# Reading a nanobody interface with a SHOCT domain-containing protein

The target is a bacterial SHOCT domain-containing protein, or possibly one domain of it, and the binder is a nanobody of 113 residues.

Target sequence: MPSQWETFVDTLIAGGKQIAKDELKILISLSKEDANDFIRSQGEKLERYLDLLAAGQITKEEFELLVKDLKDLTEMRALELQVAAKASAQRLVAGVTKLIIEGLLKLV

Starting design: DVQLQASGGGSVQAGGSLRLSCVASQNILSKYLMGWYRQVPGSQRERVALIDDDITPLAGSVEGRFTISRDNAKNSIYLQMNNLKPEDSAVYYCRALRRTSYWGQGTQVTVSS

In silico complex, binder last:
């Protein structure tokens, strides 16, 4: 079953927006299934923020605030993580930057 | 259902400080996105500050003057408002959000010149 944010993004794509939905879904899934508790927490938060935006429960500005905070916290915590978890944090930061901040946010 | 009780409003001179409190009826703060909003008559509610789970957010500070915080032992969130200006006068509401919103009744803040 698709999540609420996936249906929302499908609507945007149908309206002609270029959104890397599959890459975003992979990023979220990998983070939510990470061995590290902090990384899993950030993946679950990211999906929750997307679902809230899709449901109209938060504004674009509120969503932007939350995802930038998530990115900044993940960057800061990566300095303290062991090698495998650090790689996961770096992937999450890069993905949020490219797919959401530089991508989705400019189109909603 | 979640019930929220906002308090701590009042009258203060410009340059003064106030601390708003919001107590939830259940121990739920770690599961909800929480926030403070404000509204003047004739305008839409404006976001002031947001806080998630266990993370103290960096955002929501009006010109760096307002700080949101959380005390899980008291099932409460707070808004510390410093260097208040007359334009900060409004009804301040707390919000708890997961899939739908629960709003407090609001607390009036009045800042006089």
């Amino acid at each position: 079953m698709p999540s609420q944010w996936e249906t929302f993004v499908d609507t945007l794509i149908a309206g002609g927006k270029q959104i890397a939905k599959d890459e975003l879904k992979i990023l979220i899934s990998l983070s939510k299934e990470d061995a590290n508790d902090f990384i899993r927490s950030q993946g679950e938060k990211l999906e929750r923020y997307l679902d809230l935006l899709a449901a109209g429960q938060i504004t674009k500005e509120e969503f932007e605030l939350l995802v930038k905070d998530l990115k900044d916290l993940t960057e800061m915590r990566a300095l303290e993580l062991q090698v495998a978890a650090k790689a996961s944090a770096q992937r999450l930061v890069a993905g949020v930057t490219k797919l959401i901040i530089e991508g989705l946010l400019k189109l909603v | 259902d979640v019930q929220l009780q906002a308090s701590g409003g009042g009258s203060v001179q410009a340059g003064g400080s106030l601390r708003l409190s919001c107590v939830a009826s259940q121990n739920i703060l770690s599961k909800y996105l929480m926030g403070w909003y404000r509204q003047v008559p004739g305008s839409q509610r404006e976001r002031v500050a947001l806080i998630d789970d266990d993370i103290t957010p960096l955002a929501g500070s009006v010109e760096g003057r307002f700080t949101i915080s959380r005390d899980n032992a008291k099932n409460s969130i707070y808004l510390q408002m410093n260097n208040l200006k007359p334009e900060d006068s409004a009804v301040y509401y707390c919000r708890a959000l997961r899939r739908t919103s629960y709003w407090g009744q609001g607390t009036q803040v009045t800042v006089s010149s």

Every structure and every verdict on binding here comes from computation, not experiment. Residues are numbered sequentially along each chain, without an antibody numbering scheme.

The starting design sits against a largely helical surface. Binder Leu33 in CDR1 and Leu50 in CDR2 rest on target Leu66, while binder Tyr37, Arg47 and Leu50 meet target Glu62. Binder Asp52 and Asp53 form salt bridges with target Arg48 and Lys45 respectively, and binder Ile55 touches target Leu73. From CDR3, Arg95, Leu97 and Ser101 gather around the target's loop residue Gln57.

## Trial 1

Problem: With isoleucine in place of binder Leu50, would one anticipate weaker predicted binding than the starting design's?

Solution: No, comparable binding is predicted, and the swap is not kept. Leucine lies against target Glu62 and Leu66, whereas isoleucine holds only Leu66. A similar hydrophobic side chain on Leu66 seems to suffice.

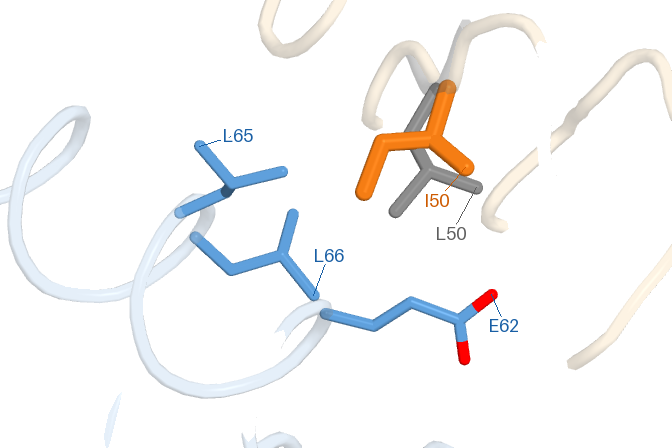
Isoleucine replaces binder Leu50 near target Glu62, Leu65 and Leu66, with the old side chain gray, the new one orange and target residues blue. The close-ups each come from a single predicted structure, whose polar contacts are dashed; the text follows the consensus of the predictions, so the two can differ.

## Trial 2

Problem: Would you keep or drop arginine in place of binder Leu50?

Solution: Drop it; predicted binding suffers badly. Leucine's contacts with target Glu62 and Leu66 give way to a complex that cannot be modelled reliably. Arginine could in principle pair with the glutamate, but its charge probably sits poorly against Leu66.

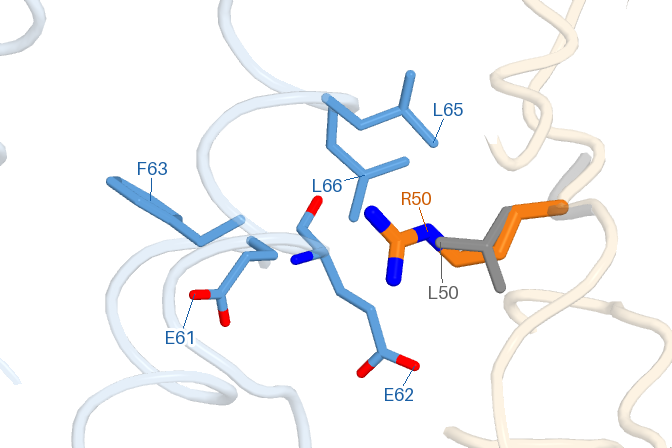
Arginine in place of binder Leu50, laid onto the earlier pose near target Glu62, Leu65 and Leu66.

## Trial 3

Problem: Does arginine in place of binder Leu33 make a stronger predicted binder?

Solution: No, a far weaker one is predicted, so it is discarded. This CDR1 leucine rests on target Leu66, and the variant finds no dependable placement. Burying a charge against a nonpolar surface is the likely cost.

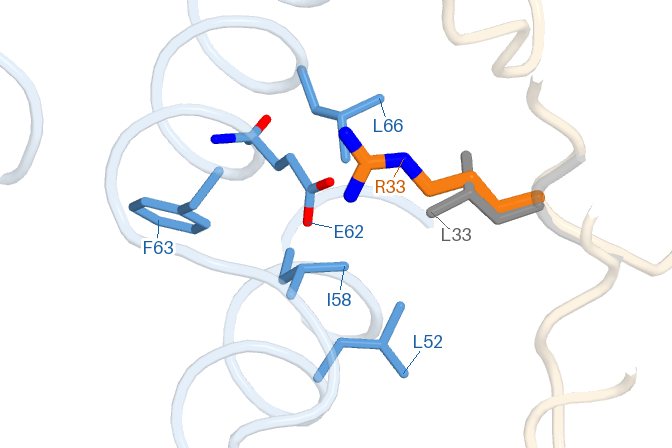
Arginine in place of binder Leu33, laid onto the earlier pose near target Leu52, Ile58 and Leu66.

## Trial 4

Problem: Where does phenylalanine in place of binder Ala59 belong: predicted stronger binder, weaker binder or no change?

Solution: Predicted weaker binder, and it is set aside. This CDR2 alanine has no consistent contact with the target, yet with phenylalanine the pose becomes uncertain. The contacts do not explain why.

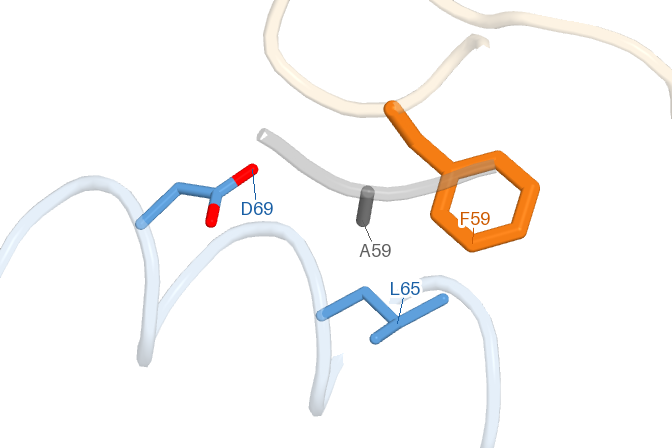
Phenylalanine in place of binder Ala59, with target Leu65 and Asp69.

## Trial 5

Problem: Relative to the running best, would asparagine in place of binder Asp52 be expected to raise or lower binding?

Solution: Lower it sharply, most likely, so aspartate stays. This CDR2 residue lies against target Lys45 and Tyr49, hydrogen-bonds to Tyr49 and forms a salt bridge with target Arg48. Asparagine is nearly the same shape but neutral, and yields no trustworthy pose, suggesting that the charge matters.

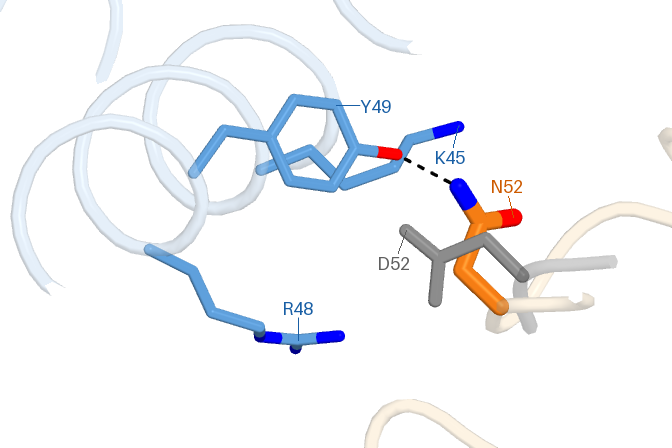
Asparagine in place of binder Asp52, with target Lys45, Arg48 and Tyr49.

## Trial 6

Problem: How does proline in place of binder Leu50 compare with the running best in predicted affinity?

Solution: It falls far short in the prediction and is dropped. Where leucine meets target Glu62 and Leu66, proline leaves no reliable arrangement. Although nonpolar like isoleucine, it is shorter and lacks a backbone NH, so it may both miss Leu66 and distort the binder.

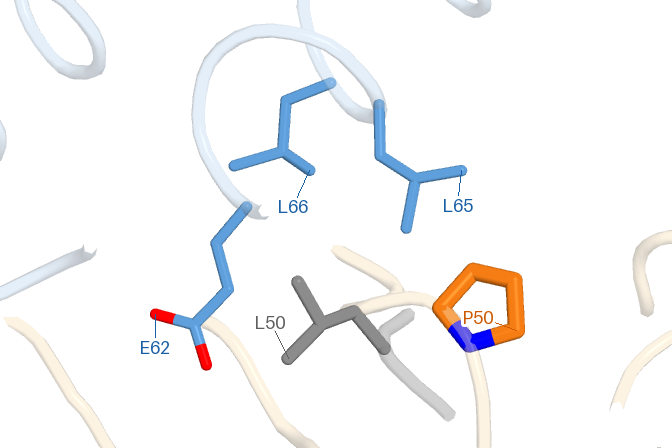
Proline in place of binder Leu50, laid onto the earlier pose near target Glu62, Leu65 and Leu66.

## Trial 7

Problem: With glutamine in place of binder Leu33, would one anticipate weaker predicted binding?

Solution: Yes, much weaker binding is predicted, and leucine stays. The contact with target Leu66 again gives way to an uncertain pose. Since neutral glutamine fares as poorly as arginine, the likelier shared problem is lost hydrophobic packing.

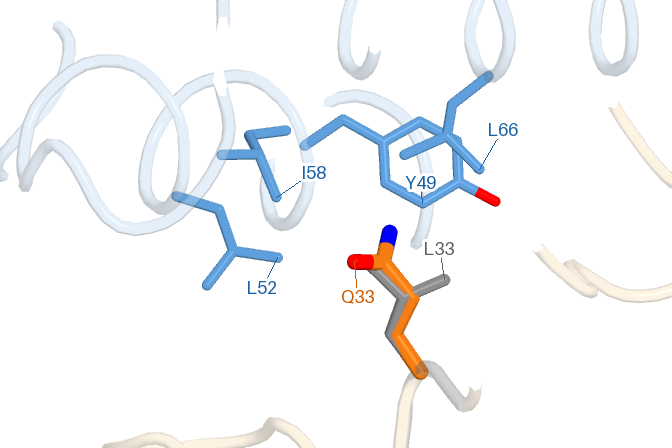
Glutamine in place of binder Leu33, laid onto the earlier pose near target Tyr49, Leu52, Ile58 and Leu66.

## Trial 8

Problem: Would you keep or drop tryptophan in place of binder Asp52?

Solution: Drop it; predicted binding suffers heavily. Aspartate's links to target Arg48 and Tyr49 have no replacement that can be modelled with confidence. Like asparagine, tryptophan lacks the negative charge, and its bulk may add crowding.

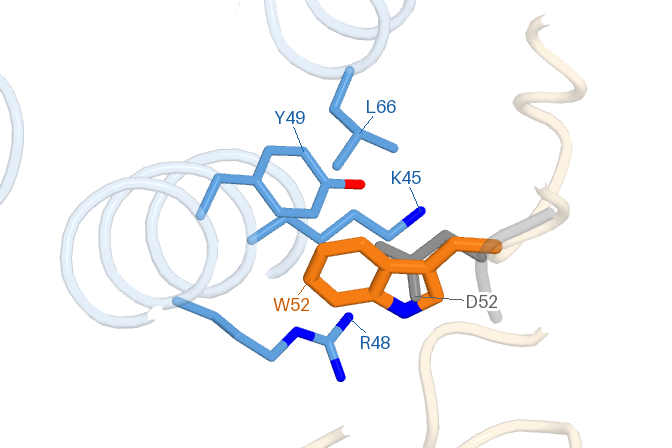
Tryptophan in place of binder Asp52, laid onto the earlier pose near target Lys45, Arg48 and Tyr49.

## Trial 9

Problem: Does leucine in place of binder Ile55 make a stronger predicted binder?

Solution: Yes, it is predicted to be stronger and becomes the running best. Isoleucine at this CDR2 position packs only against target Leu73, while leucine also reaches target Lys45, Tyr49, Asp69 and Leu70. Binder Pro57 settles onto target Leu66 too. Leucine branches farther from the backbone, which plausibly lets it fit deeper between these helical residues.

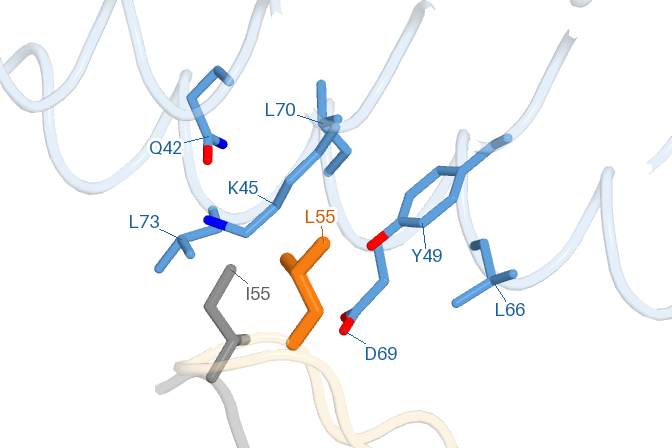
Leucine in place of binder Ile55, with target Lys45, Tyr49, Asp69, Leu70 and Leu73.

## Trial 10

Problem: Where does alanine in place of binder Leu97 belong: predicted stronger binder, weaker binder or no change?

Solution: Predicted stronger binder, and it joins Leu55 in the running best. The CDR3 leucine presses on target Leu52 and Gln57, whereas alanine only grazes Leu52. Binder Pro57 shifts from target Leu66 to Leu65. Less contact does not explain a gain, though a smaller side chain may let the loop settle more easily.

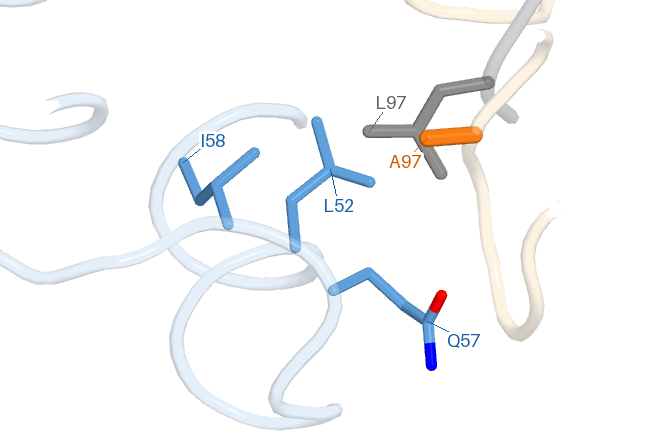
Alanine in place of binder Leu97, with target Leu52, Gln57 and Ile58.

## Trial 11

Problem: Would asparagine in place of binder Thr100 be expected to raise or lower binding?

Solution: Neither; binding is expected to stay about the same, and threonine remains. Both small polar side chains merely brush target Gln57 from CDR3. Binder Leu55 loses touch with target Lys45 at no evident cost.

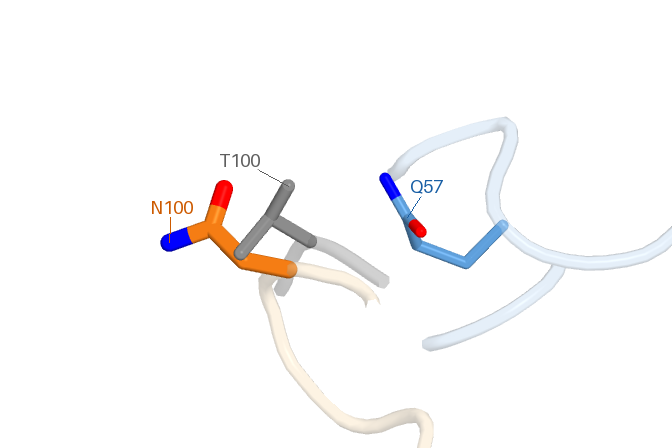
Asparagine in place of binder Thr100, with target Gln57.

## Trial 12

Problem: How does phenylalanine in place of binder Leu55 compare with the running best in predicted affinity?

Solution: It is predicted to fall far short, so leucine stays. The ring keeps target Tyr49, Asp69, Leu70 and Leu73 but loses Lys45. Neighboring binder Asp54 loses both its salt bridge with target Lys45 and its packing against Leu73. New contacts with target Glu62, a salt bridge from binder Arg47 and packing from binder Leu50, do not compensate. The larger ring probably nudges CDR2 out of position.

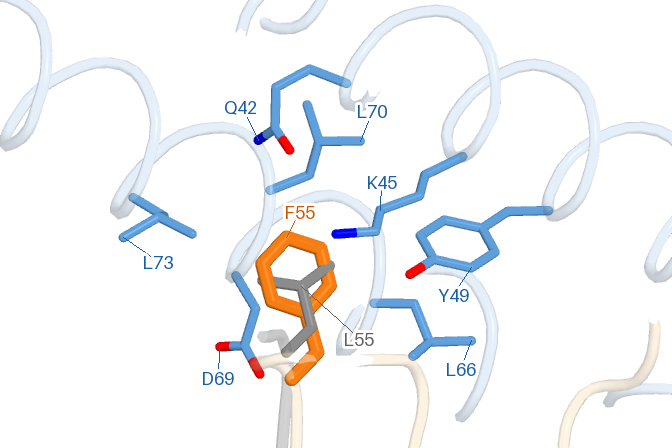
Phenylalanine in place of binder Leu55, with target Lys45, Tyr49, Asp69, Leu70 and Leu73.

## Trial 13

Problem: With glycine in place of binder Arg98, would one anticipate weaker predicted binding?

Solution: No, better binding is predicted, and glycine joins Leu55 and Ala97 in the running best. Arginine only skims target Leu52, Ala55 and Gln57, and glycine still skims Leu52 and Gln57. These contacts leave the gain unexplained, though added CDR3 flexibility or reduced bulk might contribute.

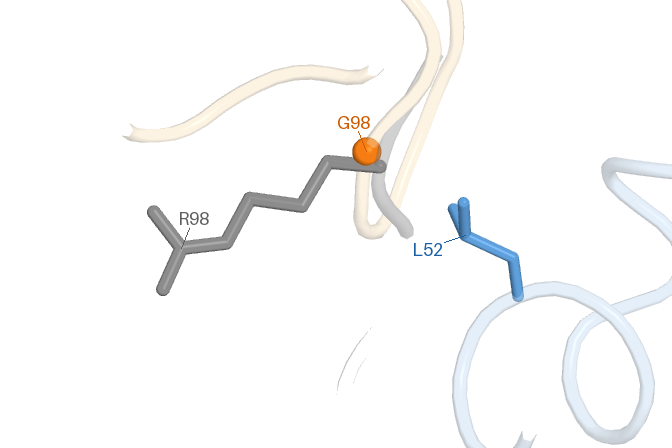
Glycine in place of binder Arg98, with target Leu52.

## Trial 14

Problem: Would you keep or drop isoleucine in place of binder Pro57?

Solution: Either way; predicted binding hardly shifts, and proline stays. In the running best this CDR2 proline rests on target Leu66, and isoleucine adds target Leu65. However, binder Tyr37 loses its hydrogen bond to target Glu62, and binder Leu55 leaves target Leu73. The gains and losses may cancel.

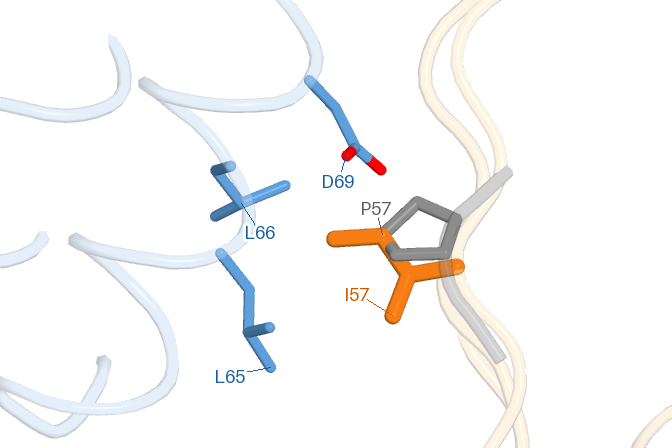
Isoleucine in place of binder Pro57, with target Leu65, Leu66 and Asp69.

## Trial 15

Problem: Does aspartate in place of binder Ser30 make a stronger predicted binder?

Solution: No, it is predicted to bind about as well and is not adopted. The CDR1 serine has only marginal contact with target Arg48. Aspartate gains a backbone hydrogen bond there but no salt bridge, so its charge seems to go unused.

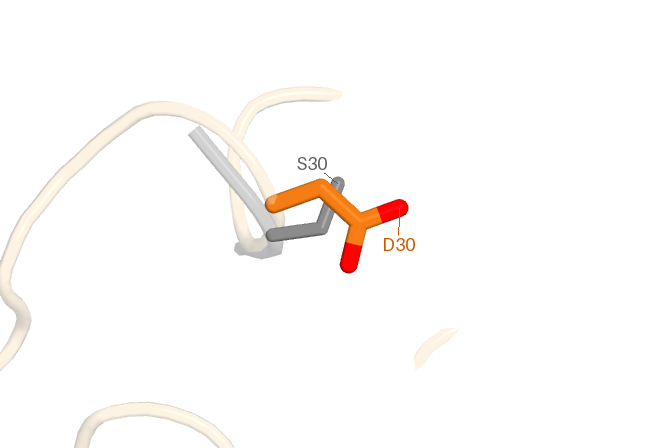
Aspartate in place of binder Ser30, with no target residue close enough to be drawn.

## Trial 16

Problem: Where does lysine in place of binder Arg99 belong: predicted stronger binder, weaker binder or no change?

Solution: No predicted change, so arginine remains. Both lightly touch target Ala55 and Gln57, and lysine also grazes target Gln4. Exchanging positive side chains at this CDR3 fringe appears to matter little.

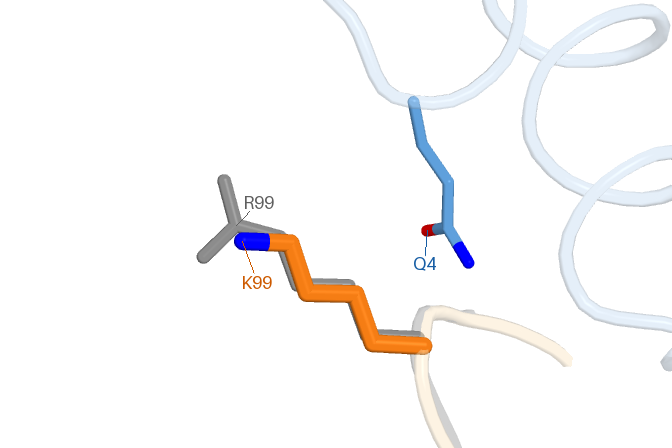
Lysine in place of binder Arg99, with target Gln4.

## Trial 17

Problem: Would glutamine in place of binder Asp53 be expected to raise or lower binding?

Solution: Lower it greatly, most likely, and the swap is dropped. This CDR2 position trades a salt bridge with target Lys45 for a hydrogen bond to target Arg48. Binder Leu50 moves from target Leu66 to Glu62, and binder Asp54 leaves target Leu73. The charge pair probably helps hold the whole loop in place.

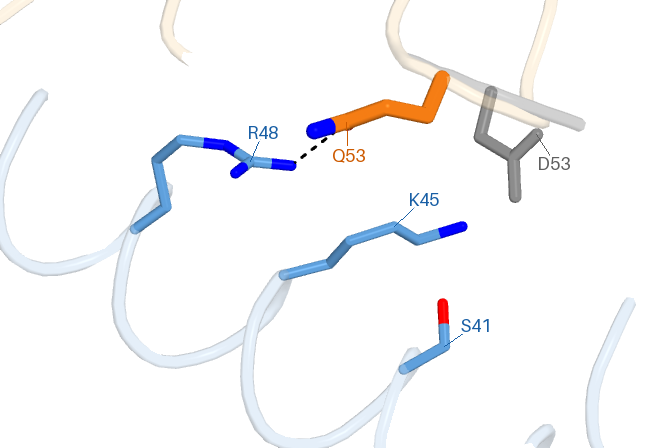
Glutamine in place of binder Asp53, with target Ser41, Lys45 and Arg48.

## The overall best

The best design carries leucine in place of Ile55, alanine in place of Leu97 and glycine in place of Arg98. It is predicted to bind far better than the starting design, with a confidently modelled interface.

Final design: DVQLQASGGGSVQAGGSLRLSCVASQNILSKYLMGWYRQVPGSQRERVALIDDDLTPLAGSVEGRFTISRDNAKNSIYLQMNNLKPEDSAVYYCRAAGRTSYWGQGTQVTVSS

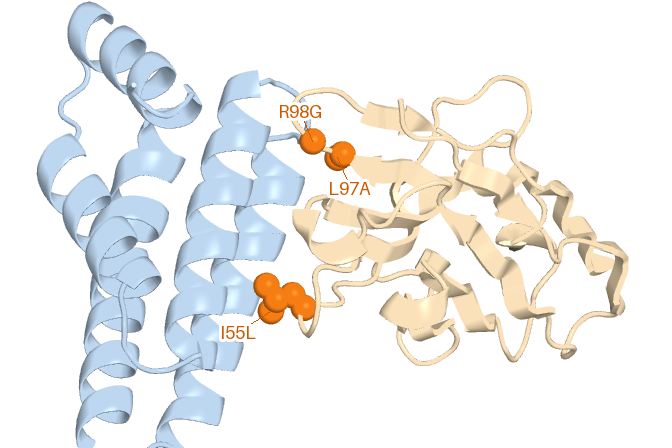
The whole final complex, with the target pale blue, the binder pale orange and side chains that differ from the start as orange spheres.

## What this target wants from a binder

The predictions favor aliphatic side chains over target Leu66: leucine at binder position 33, which also meets target Leu52, and leucine or isoleucine at 50. At binder position 55 they favor leucine, nestled among target Tyr49, Asp69, Leu70 and Leu73, over isoleucine or phenylalanine.

Beside this nonpolar patch, they favor negative charge. Binder Asp52 pairs with target Arg48, and binder Asp53 with target Lys45. Binder Asp54, never itself swapped, bridges to target Lys45 and Arg77.

In CDR3, the predictions favor small residues at 97 and 98. Binder Arg95 and Ser101 hydrogen-bond to target Gln57, and binder Tyr37 to target Glu62, though none is tested directly. Binder positions 30, 57, 99 and 100 tolerate the swaps tried.

The predictions argue against polar or charged side chains at binder position 33, arginine or proline at 50, loss of the acid at 52 or 53, and phenylalanine at 55 or 59.